# A helical minibinder for a Bacillaceae DUF177 domain-containing protein

Target sequence: MKISIQKIAHSDVFQFDEKVDISEIETWNNDIRQIDPVQVEGIATAQGDQITCQFTIKGKMILPCARTLIDVEYPFELEAVEVFSTNPYYNAEDESEIHPISGEVLDLEPYIKENVILEIPFRVYASEEQLREHALTAGEGWEVVSEEKKEESIDPRMKKLQSLFEDNDKKENQ

Starting binder: QTEEELDEEFEEEMEEFFEELKQYDPNSPEFRDLLQILRKFFRQYKDAKGRLRRRILKKFRRQLFELLQ

Here is the predicted structure of the unmutated complex.
């Protein structure tokens, strides 16, 4: 998905709404079995030598159930903000979230892919209905593993781990 | 912060994290869930570079924090 920088600069608010095929990410190191083309809708605004893109990504991916490996549909809708510099001398520091632009065209596709990768849940579970349907069609004796999570409060050991990660976040935000 | 400095900082954090994991029952569903999250995180983190690497780490910290609630 490519947008002319000049079109953005000559608009008060440049609107876009496109369906984007990002199926290439299925070959990246993840559990996606299939991802449908995503709907990308948003705006691009120019201010000085920066362009801000604010958009939503709506789609659906197929992921394996964490327990049974049965295919699970995972619909998603996410919001993203990506900021670009049009300054040809801009040097991004490693911590910077402002992206350099190469040439006269802003390409959103790499960032659409990035945001979708970040949206992938580490785990999904098939519903009991999906498990029953799979058992009936498979005709084989596989066991439904039903695990009840009994954590109603934080385990004290996990609280210590929480503190470790939380402190690092505060330092990075300062 | 260079990618080498980020990797060193991350390795130190993970060593401390693994020391805390020794307190869990390795046969518990909670421990198994955590290991799957770690495995999937390492797959993504190892192949990532630059800002994506930082964003993946941030996602992992957030998900771990949510799991601990």
């Amino acid at each position: 998905m490519k947008i002319s920088i000049q079109k953005i600069a000559h608009s008060d608010v440049f609107q876009f709404d496109e369906k984007v095929d990002i199926s290439e990410i299925e070959t990246w190191n993840n559990d996606i079995r299939q991802i449908d083309p995503v709907q990308v809708e948003g705006i691009a605004t120019a201010q000085g030598d920066q362009i801000t893109c604010q958009f939503t990504i709506k789609g659906k991916m197929i992921l394996p159930c964490a327990r049974t490996l049965i295919d699970v549909e995972y619909p998603f809708e996410l919001e993203a903000v990506e900021v670009f510099s049009t300054n040809p001398y801009y040097n991004a520091e490693d911590e910077s979230e402002i992206h350099p632009i190469s040439g006269e065209v802003l390409d959103l596709e790499p960032y659409i892919k990035e945001n979708v990768i970040l949206e992938i849940p580490f785990r999904v579970y098939a519903s009991e209905e999906q498990l029953r349907e799979h058992a009936l069609t498979a005709g084989e004796g596989w066991e439904v593993v039903s695990e009840e999570k009994k954590e109603e409060s934080i385990d004290p050991r996990m609280k210590k781990l929480q503190s470790l990660f939380e402190d690092n976040d505060k330092k990075e935000n300062q | 912060q260079t990618e080498e400095e980020l990797d060193e900082e991350f390795e130190e954090e993970m060593e401390e994290f693994f020391e805390e994991l020794k307190q869990y029952d390795p046969n518990s569903p909670e421990f198994r869930d955590l290991l799957q999250i770690l495995r999937k995180f390492f797959r993504q983190y190892k192949d990532a570079k630059g800002r994506l690497r930082r964003r993946i780490l941030k996602k992992f910290r957030r998900q771990l924090f949510e799991l601990l609630q």

The site on the DUF177 protein includes helical stretches around Leu118 and Met158, a loop containing Phe122, and several acidic loop residues. The binder has three helices and begins without a reliable pose. All structures and effects here come from computation, not experiment. Each trial mutates the binder and is compared with the best design so far.

## The binder's three helices

Trial 1 puts serine in place of Gln23 and leucine in place of Arg39, and predicted affinity hardly moves. Neither new side chain, in helix 1 or helix 2, holds a consistent contact with the target.

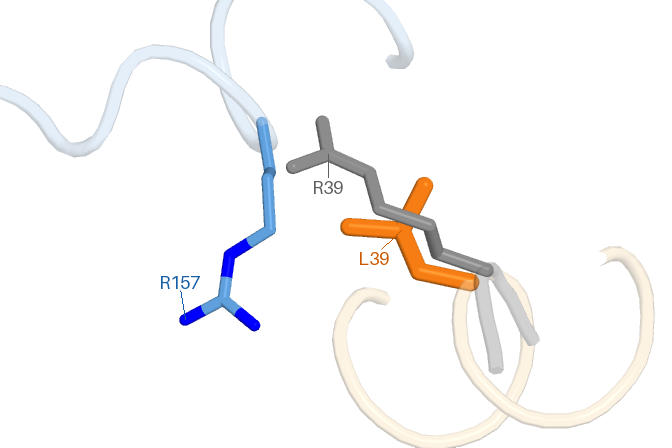
Leucine in place of Arg39 near target Arg157, with the old side chain gray, the new one orange and target residues blue. Here and below, any dashes link polar atoms that lie close in one sampled model; the text counts only contacts that most of the models share.

Trial 2 has tyrosine in place of Arg32, threonine in place of Arg43 and asparagine in place of Gln69, and ranks about level. These changes to helix 2 and the chain end leave the pose uncertain.

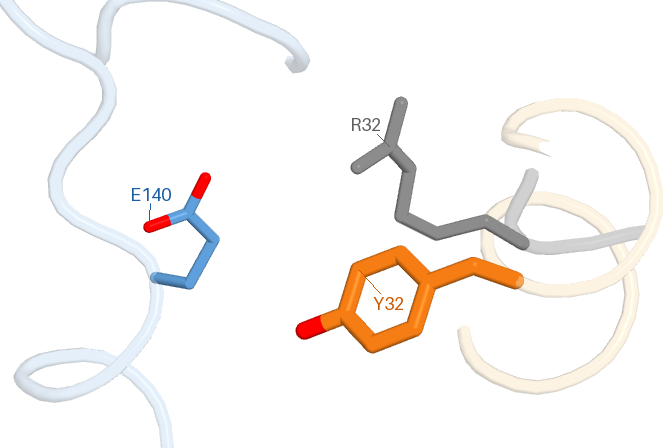
Tyrosine in place of Arg32, with target Glu140.

With glutamine in place of Glu30, leucine in place of Phe60 and tryptophan in place of Phe65, trial 3 has a neutral predicted effect. Resizing these helix 3 hydrophobic residues and removing a helix 2 charge yields no dependable pose.

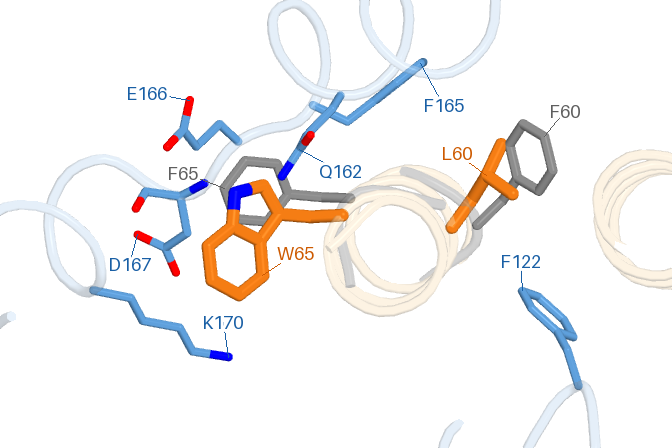
Leucine in place of Phe60 and tryptophan in place of Phe65, with target Phe122, Gln162 and Phe165.

Trial 4, asparagine in place of Asp33 and methionine in place of Leu67, is neither favored nor disfavored by the calculation. The pose remains unresolved, so the starting design is kept.

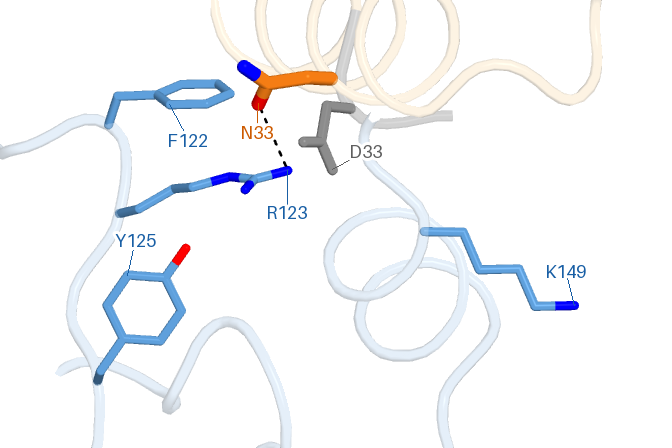
Asparagine in place of Asp33, with target Phe122 and Arg123.

## Helix 3 and the hydrophobic side chains of helices 1 and 2

Trial 5 puts lysine in place of Glu30 and leucine in place of Ile56, and predicted affinity rises sharply. The binder now has a defined pose, with Leu56 of helix 3 against target Leu118 and Lys30 making no lasting contact. Leucine branches farther from the backbone than isoleucine and may fit better here, though the mutations are not tested separately. Both carry forward.

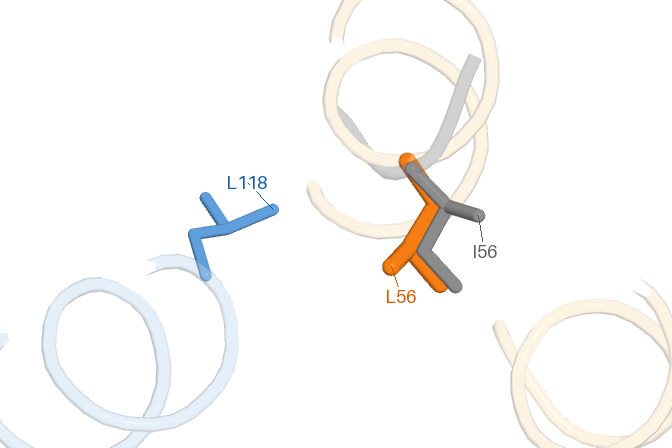
Leucine in place of Ile56, with target Leu118.

Trial 6 combines methionine in place of Phe18, glutamate in place of Arg39 and isoleucine in place of Leu56, and ranks lower. Met18 gains contact with target Leu161 and position 39 stays unengaged, but Ile56 only grazes target Leu118. The pose shifts, and binder Asp47 loses its hydrogen bond to target Asn29. This is consistent with a preference for leucine at 56.

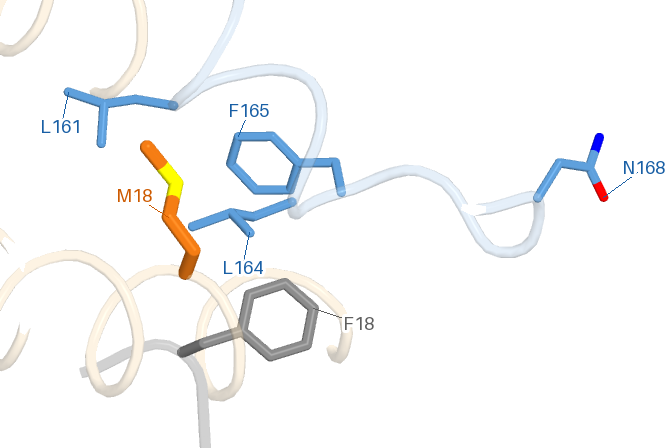
Methionine in place of Phe18, with target Leu161, Leu164 and Phe165.

In trial 7, glutamate in place of Met14, tyrosine in place of Phe31 and glutamine in place of Leu35 leave predicted binding about the same. Position 14 gives up its packing on target Phe165, while Tyr31 newly hydrogen-bonds to target Asp155 and rests on Met158. Gln35 makes no steady contact. Gain and loss may cancel.

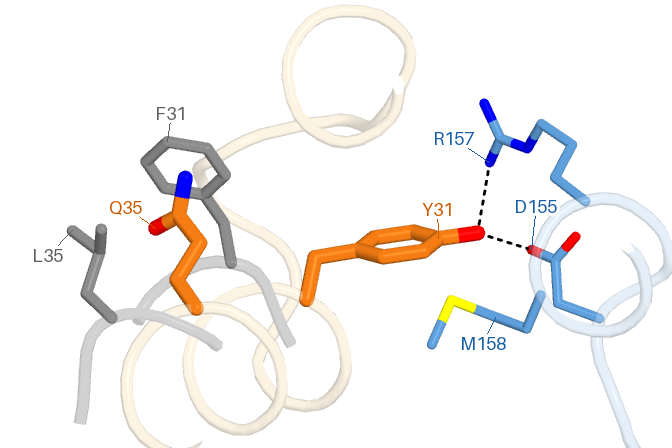
Tyrosine in place of Phe31 and glutamine in place of Leu35, with target Asp155, Arg157 and Met158.

Trial 8 has isoleucine in place of both Phe10 and Phe17, plus leucine in place of Ile37, and is predicted to boost binding. The helix 1 positions have no steady target contact before or after, and position 37 in helix 2 still packs on target Phe122. The pose shifts, but the contacts do not explain the gain. All three mutations are kept.

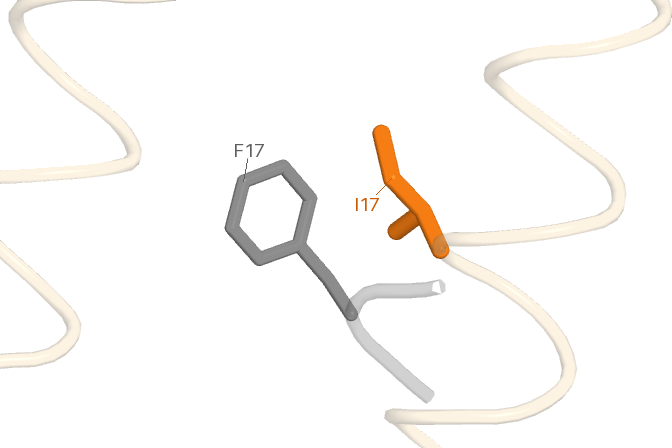
Isoleucine in place of Phe17, with no target residue close enough to draw.

Trial 9, with leucine in place of Asp7, tryptophan in place of Phe18 and lysine in place of Leu37, is strongly disfavored by the calculation. No reliable pose survives. Asp7 had no steady partner, but Phe18 lay against target Leu161 and Phe165, and Leu37 against target Phe122. A larger ring or a charge may disrupt these hydrophobic contacts.

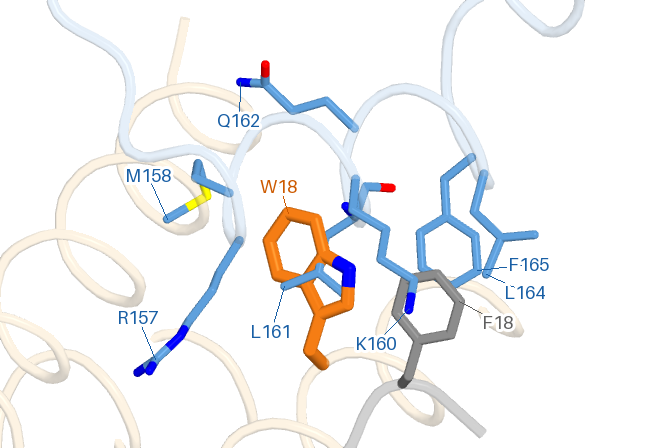
Tryptophan in place of Phe18, with target Met158, Leu161 and Phe165.

## Around target Leu118 and the neighboring loops

Trial 10 puts leucine in place of Lys30 and phenylalanine in place of Leu52, with little change in predicted affinity. Position 30 stays out of contact. Phe52 retains leucine's packing on target Glu114 and Leu118 and adds Ile117. However, binder Arg55 exchanges target Glu114 and Asn115 for Glu82, and binder Asp47 lets go of target Asn29, possibly offsetting the extra packing.

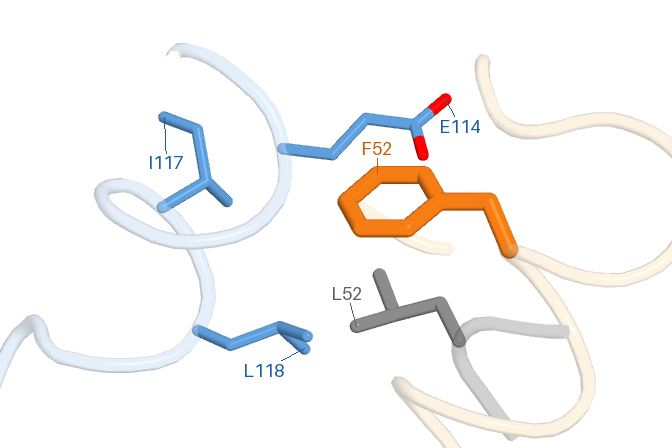
Phenylalanine in place of Leu52, with target Glu114, Ile117 and Leu118.

For trial 11, tyrosine in place of both Asp7 and Arg55, the predicted effect is neutral. The previously idle position 7 now packs on target Arg157 and hydrogen-bonds to its backbone. Position 55 trades a salt bridge with target Glu114 and a hydrogen bond to Asn115 for a hydrogen bond to Glu97, while remaining on Leu118. Its positive charge appears replaceable in this combination.

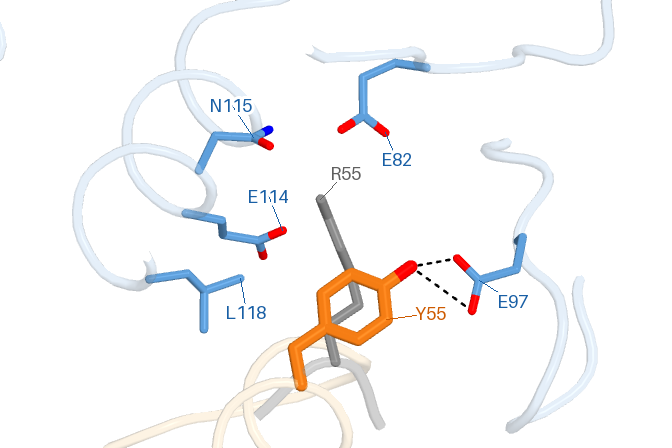
Tyrosine in place of Arg55, with target Glu97, Glu114, Asn115 and Leu118.

Trial 12 uses glutamate in place of Asp33, lysine in place of Arg43 and lysine in place of Gln63, and predicted affinity falls. Glu33 preserves the salt bridge to target Arg123, Lys43 preserves the contacts with target Asn29, Asn30 and Asp31, and Lys63 packs on target Phe122, which glutamine only brushed. The contacts offer no clear reason for the decline.

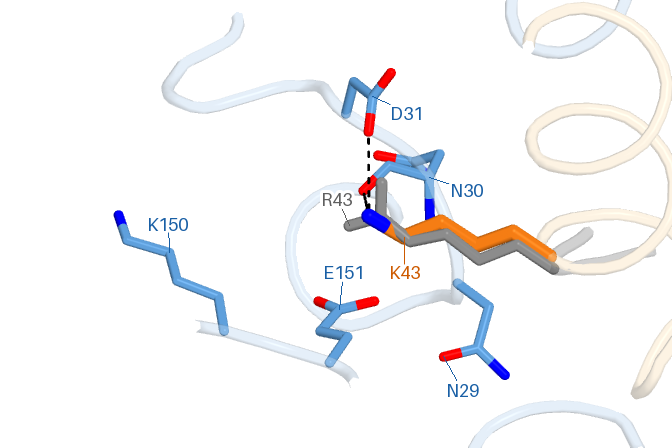
Lysine in place of Arg43, with target Asn29, Asn30 and Asp31.

Tyrosine in place of Asp33, asparagine in place of Arg51 and lysine in place of Leu52 make up trial 13, which ranks far lower. The pose becomes uncertain. Asp33 had paired with target Arg123, and Arg51 with target Glu82, Glu97 and Glu114. Removing those charges could matter, as could putting a charge where Leu52 met target Leu118.

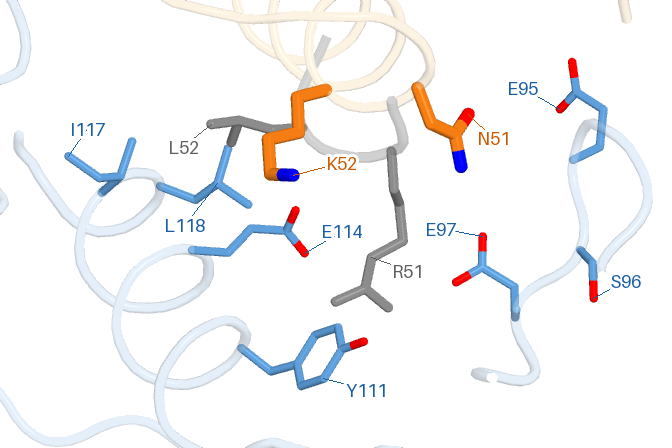
Asparagine in place of Arg51 and lysine in place of Leu52, with target Glu97, Glu114 and Leu118.

Trial 14, tyrosine in place of Leu38 and alanine in place of Leu56, is predicted to diminish binding. Tyr38 loses leucine's contact with target Met158, and Ala56 scarcely reaches target Leu118. Binder Tyr45 moves onto target Leu118 in the shifted pose, apparently without making up for the lost packing.

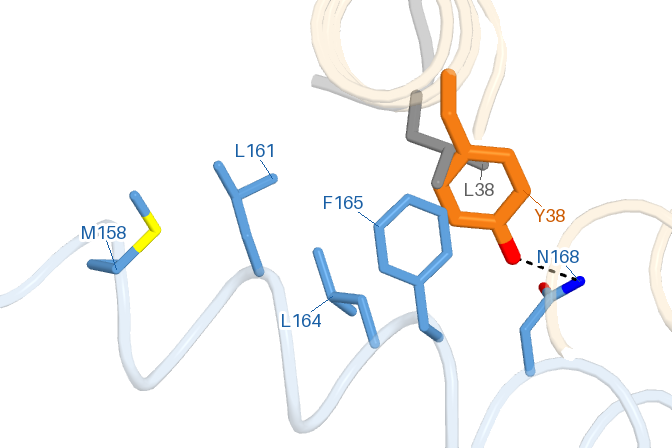
Tyrosine in place of Leu38, with target Met158, Leu161 and Phe165.

Trial 15 puts glutamine in place of Glu11, alanine in place of Arg51 and asparagine in place of Leu56, and the predicted effect is strongly negative. The binder has no trustworthy pose. Glu11 had no steady contact, but alanine cannot form Arg51's salt bridges, and polar asparagine is probably a poor partner for target Leu118.

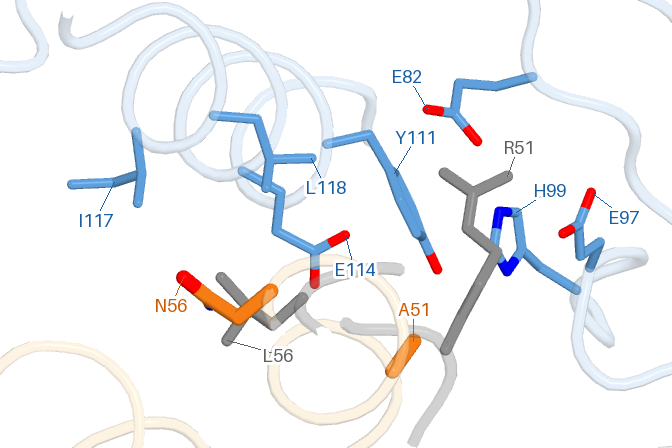
Alanine in place of Arg51 and asparagine in place of Leu56, with target Glu82, Glu97, Glu114 and Leu118.

## Target Ile117 and the helix around Arg157

With glutamate in place of Asp7, isoleucine in place of Met14 and phenylalanine in place of Leu52, trial 16 ranks higher. Glu7 stays free, Ile14 gains packing on target Arg157, and Phe52 again adds target Ile117. As the pose shifts, binder Glu11 forms a salt bridge with target Arg157, and binder Phe18 packs on target Arg157 and Met158. Binder Arg51 loses its salt bridges, so they are evidently dispensable in this pose. Since Phe52 brought no net gain in trial 10, the new helix 1 contacts may matter more. All three mutations carry forward.

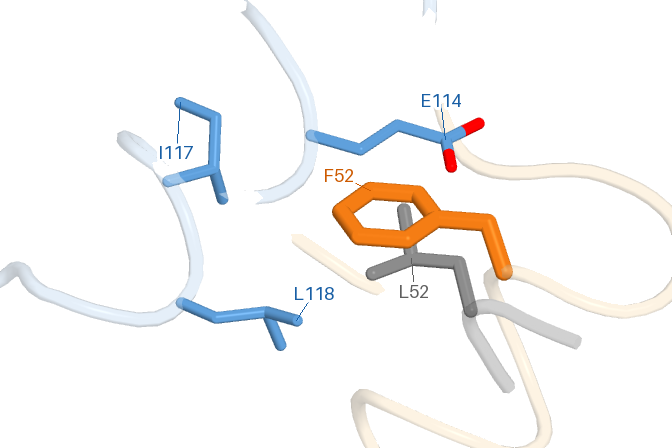
Phenylalanine in place of Leu52, with target Glu114, Ile117 and Leu118.

Trial 17 has leucine in place of Lys30, phenylalanine in place of Leu38 and glutamate in place of Lys58, and predicted affinity falls. Positions 30 and 58 remain unengaged, while Phe38 touches target Leu161 as well as Met158. Binder Arg51 regains salt bridges, but binder Glu11, Ile14 and Phe18 all leave target Arg157. The bulkier ring may displace helix 1.

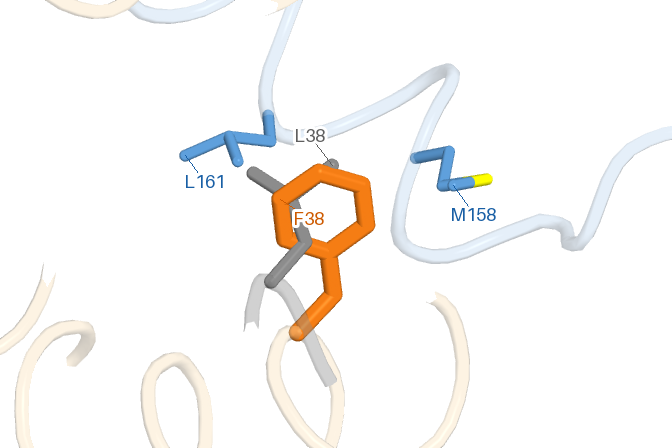
Phenylalanine in place of Leu38, with target Met158 and Leu161.

## What the target wants from a binder

The best design overall comes from trial 16, ranks far above the start and has a confidently predicted interface.

Final binder: QTEEELEEEIEEEIEEIFEELKQYDPNSPKFRDLLQLLRKFFRQYKDAKGRFRRRLLKKFRRQLFELLQ

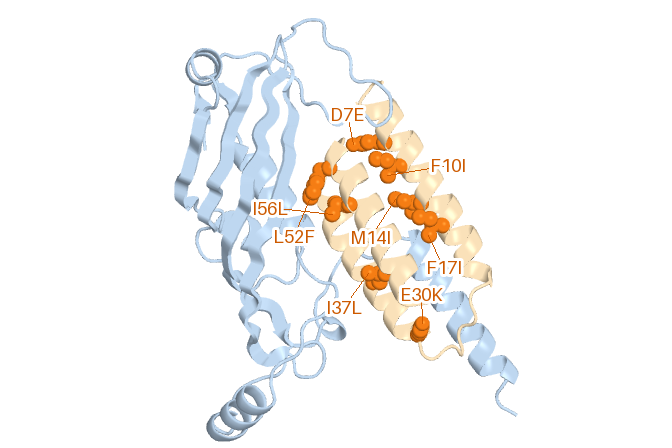
The final complex, with the target pale blue, the binder pale orange and side chains that differ from the start as orange spheres.

The predictions favor hydrophobic packing on target Leu118, with leucine at binder position 56 and leucine or phenylalanine at 52. They also favor binder Leu37 on target Phe122, binder Leu38 on target Met158, and binder Glu11, Ile14 and Phe18 gathered around target Arg157.

Complementary charges border this packing. Binder Asp33 pairs with target Arg123, binder Arg43 with target Asp31 and Glu152, and binder Arg55 with target Glu82 and Glu97. Arginine at 51 is worth keeping, since both designs without it lose their pose, although its partners vary.

The calculations disfavor designs with lysine at binder position 37 or 52, an aromatic ring at 38, methionine or tryptophan at 18, or isoleucine, alanine or asparagine at 56. Every trial changes several residues, so these preferences are inferences from combinations.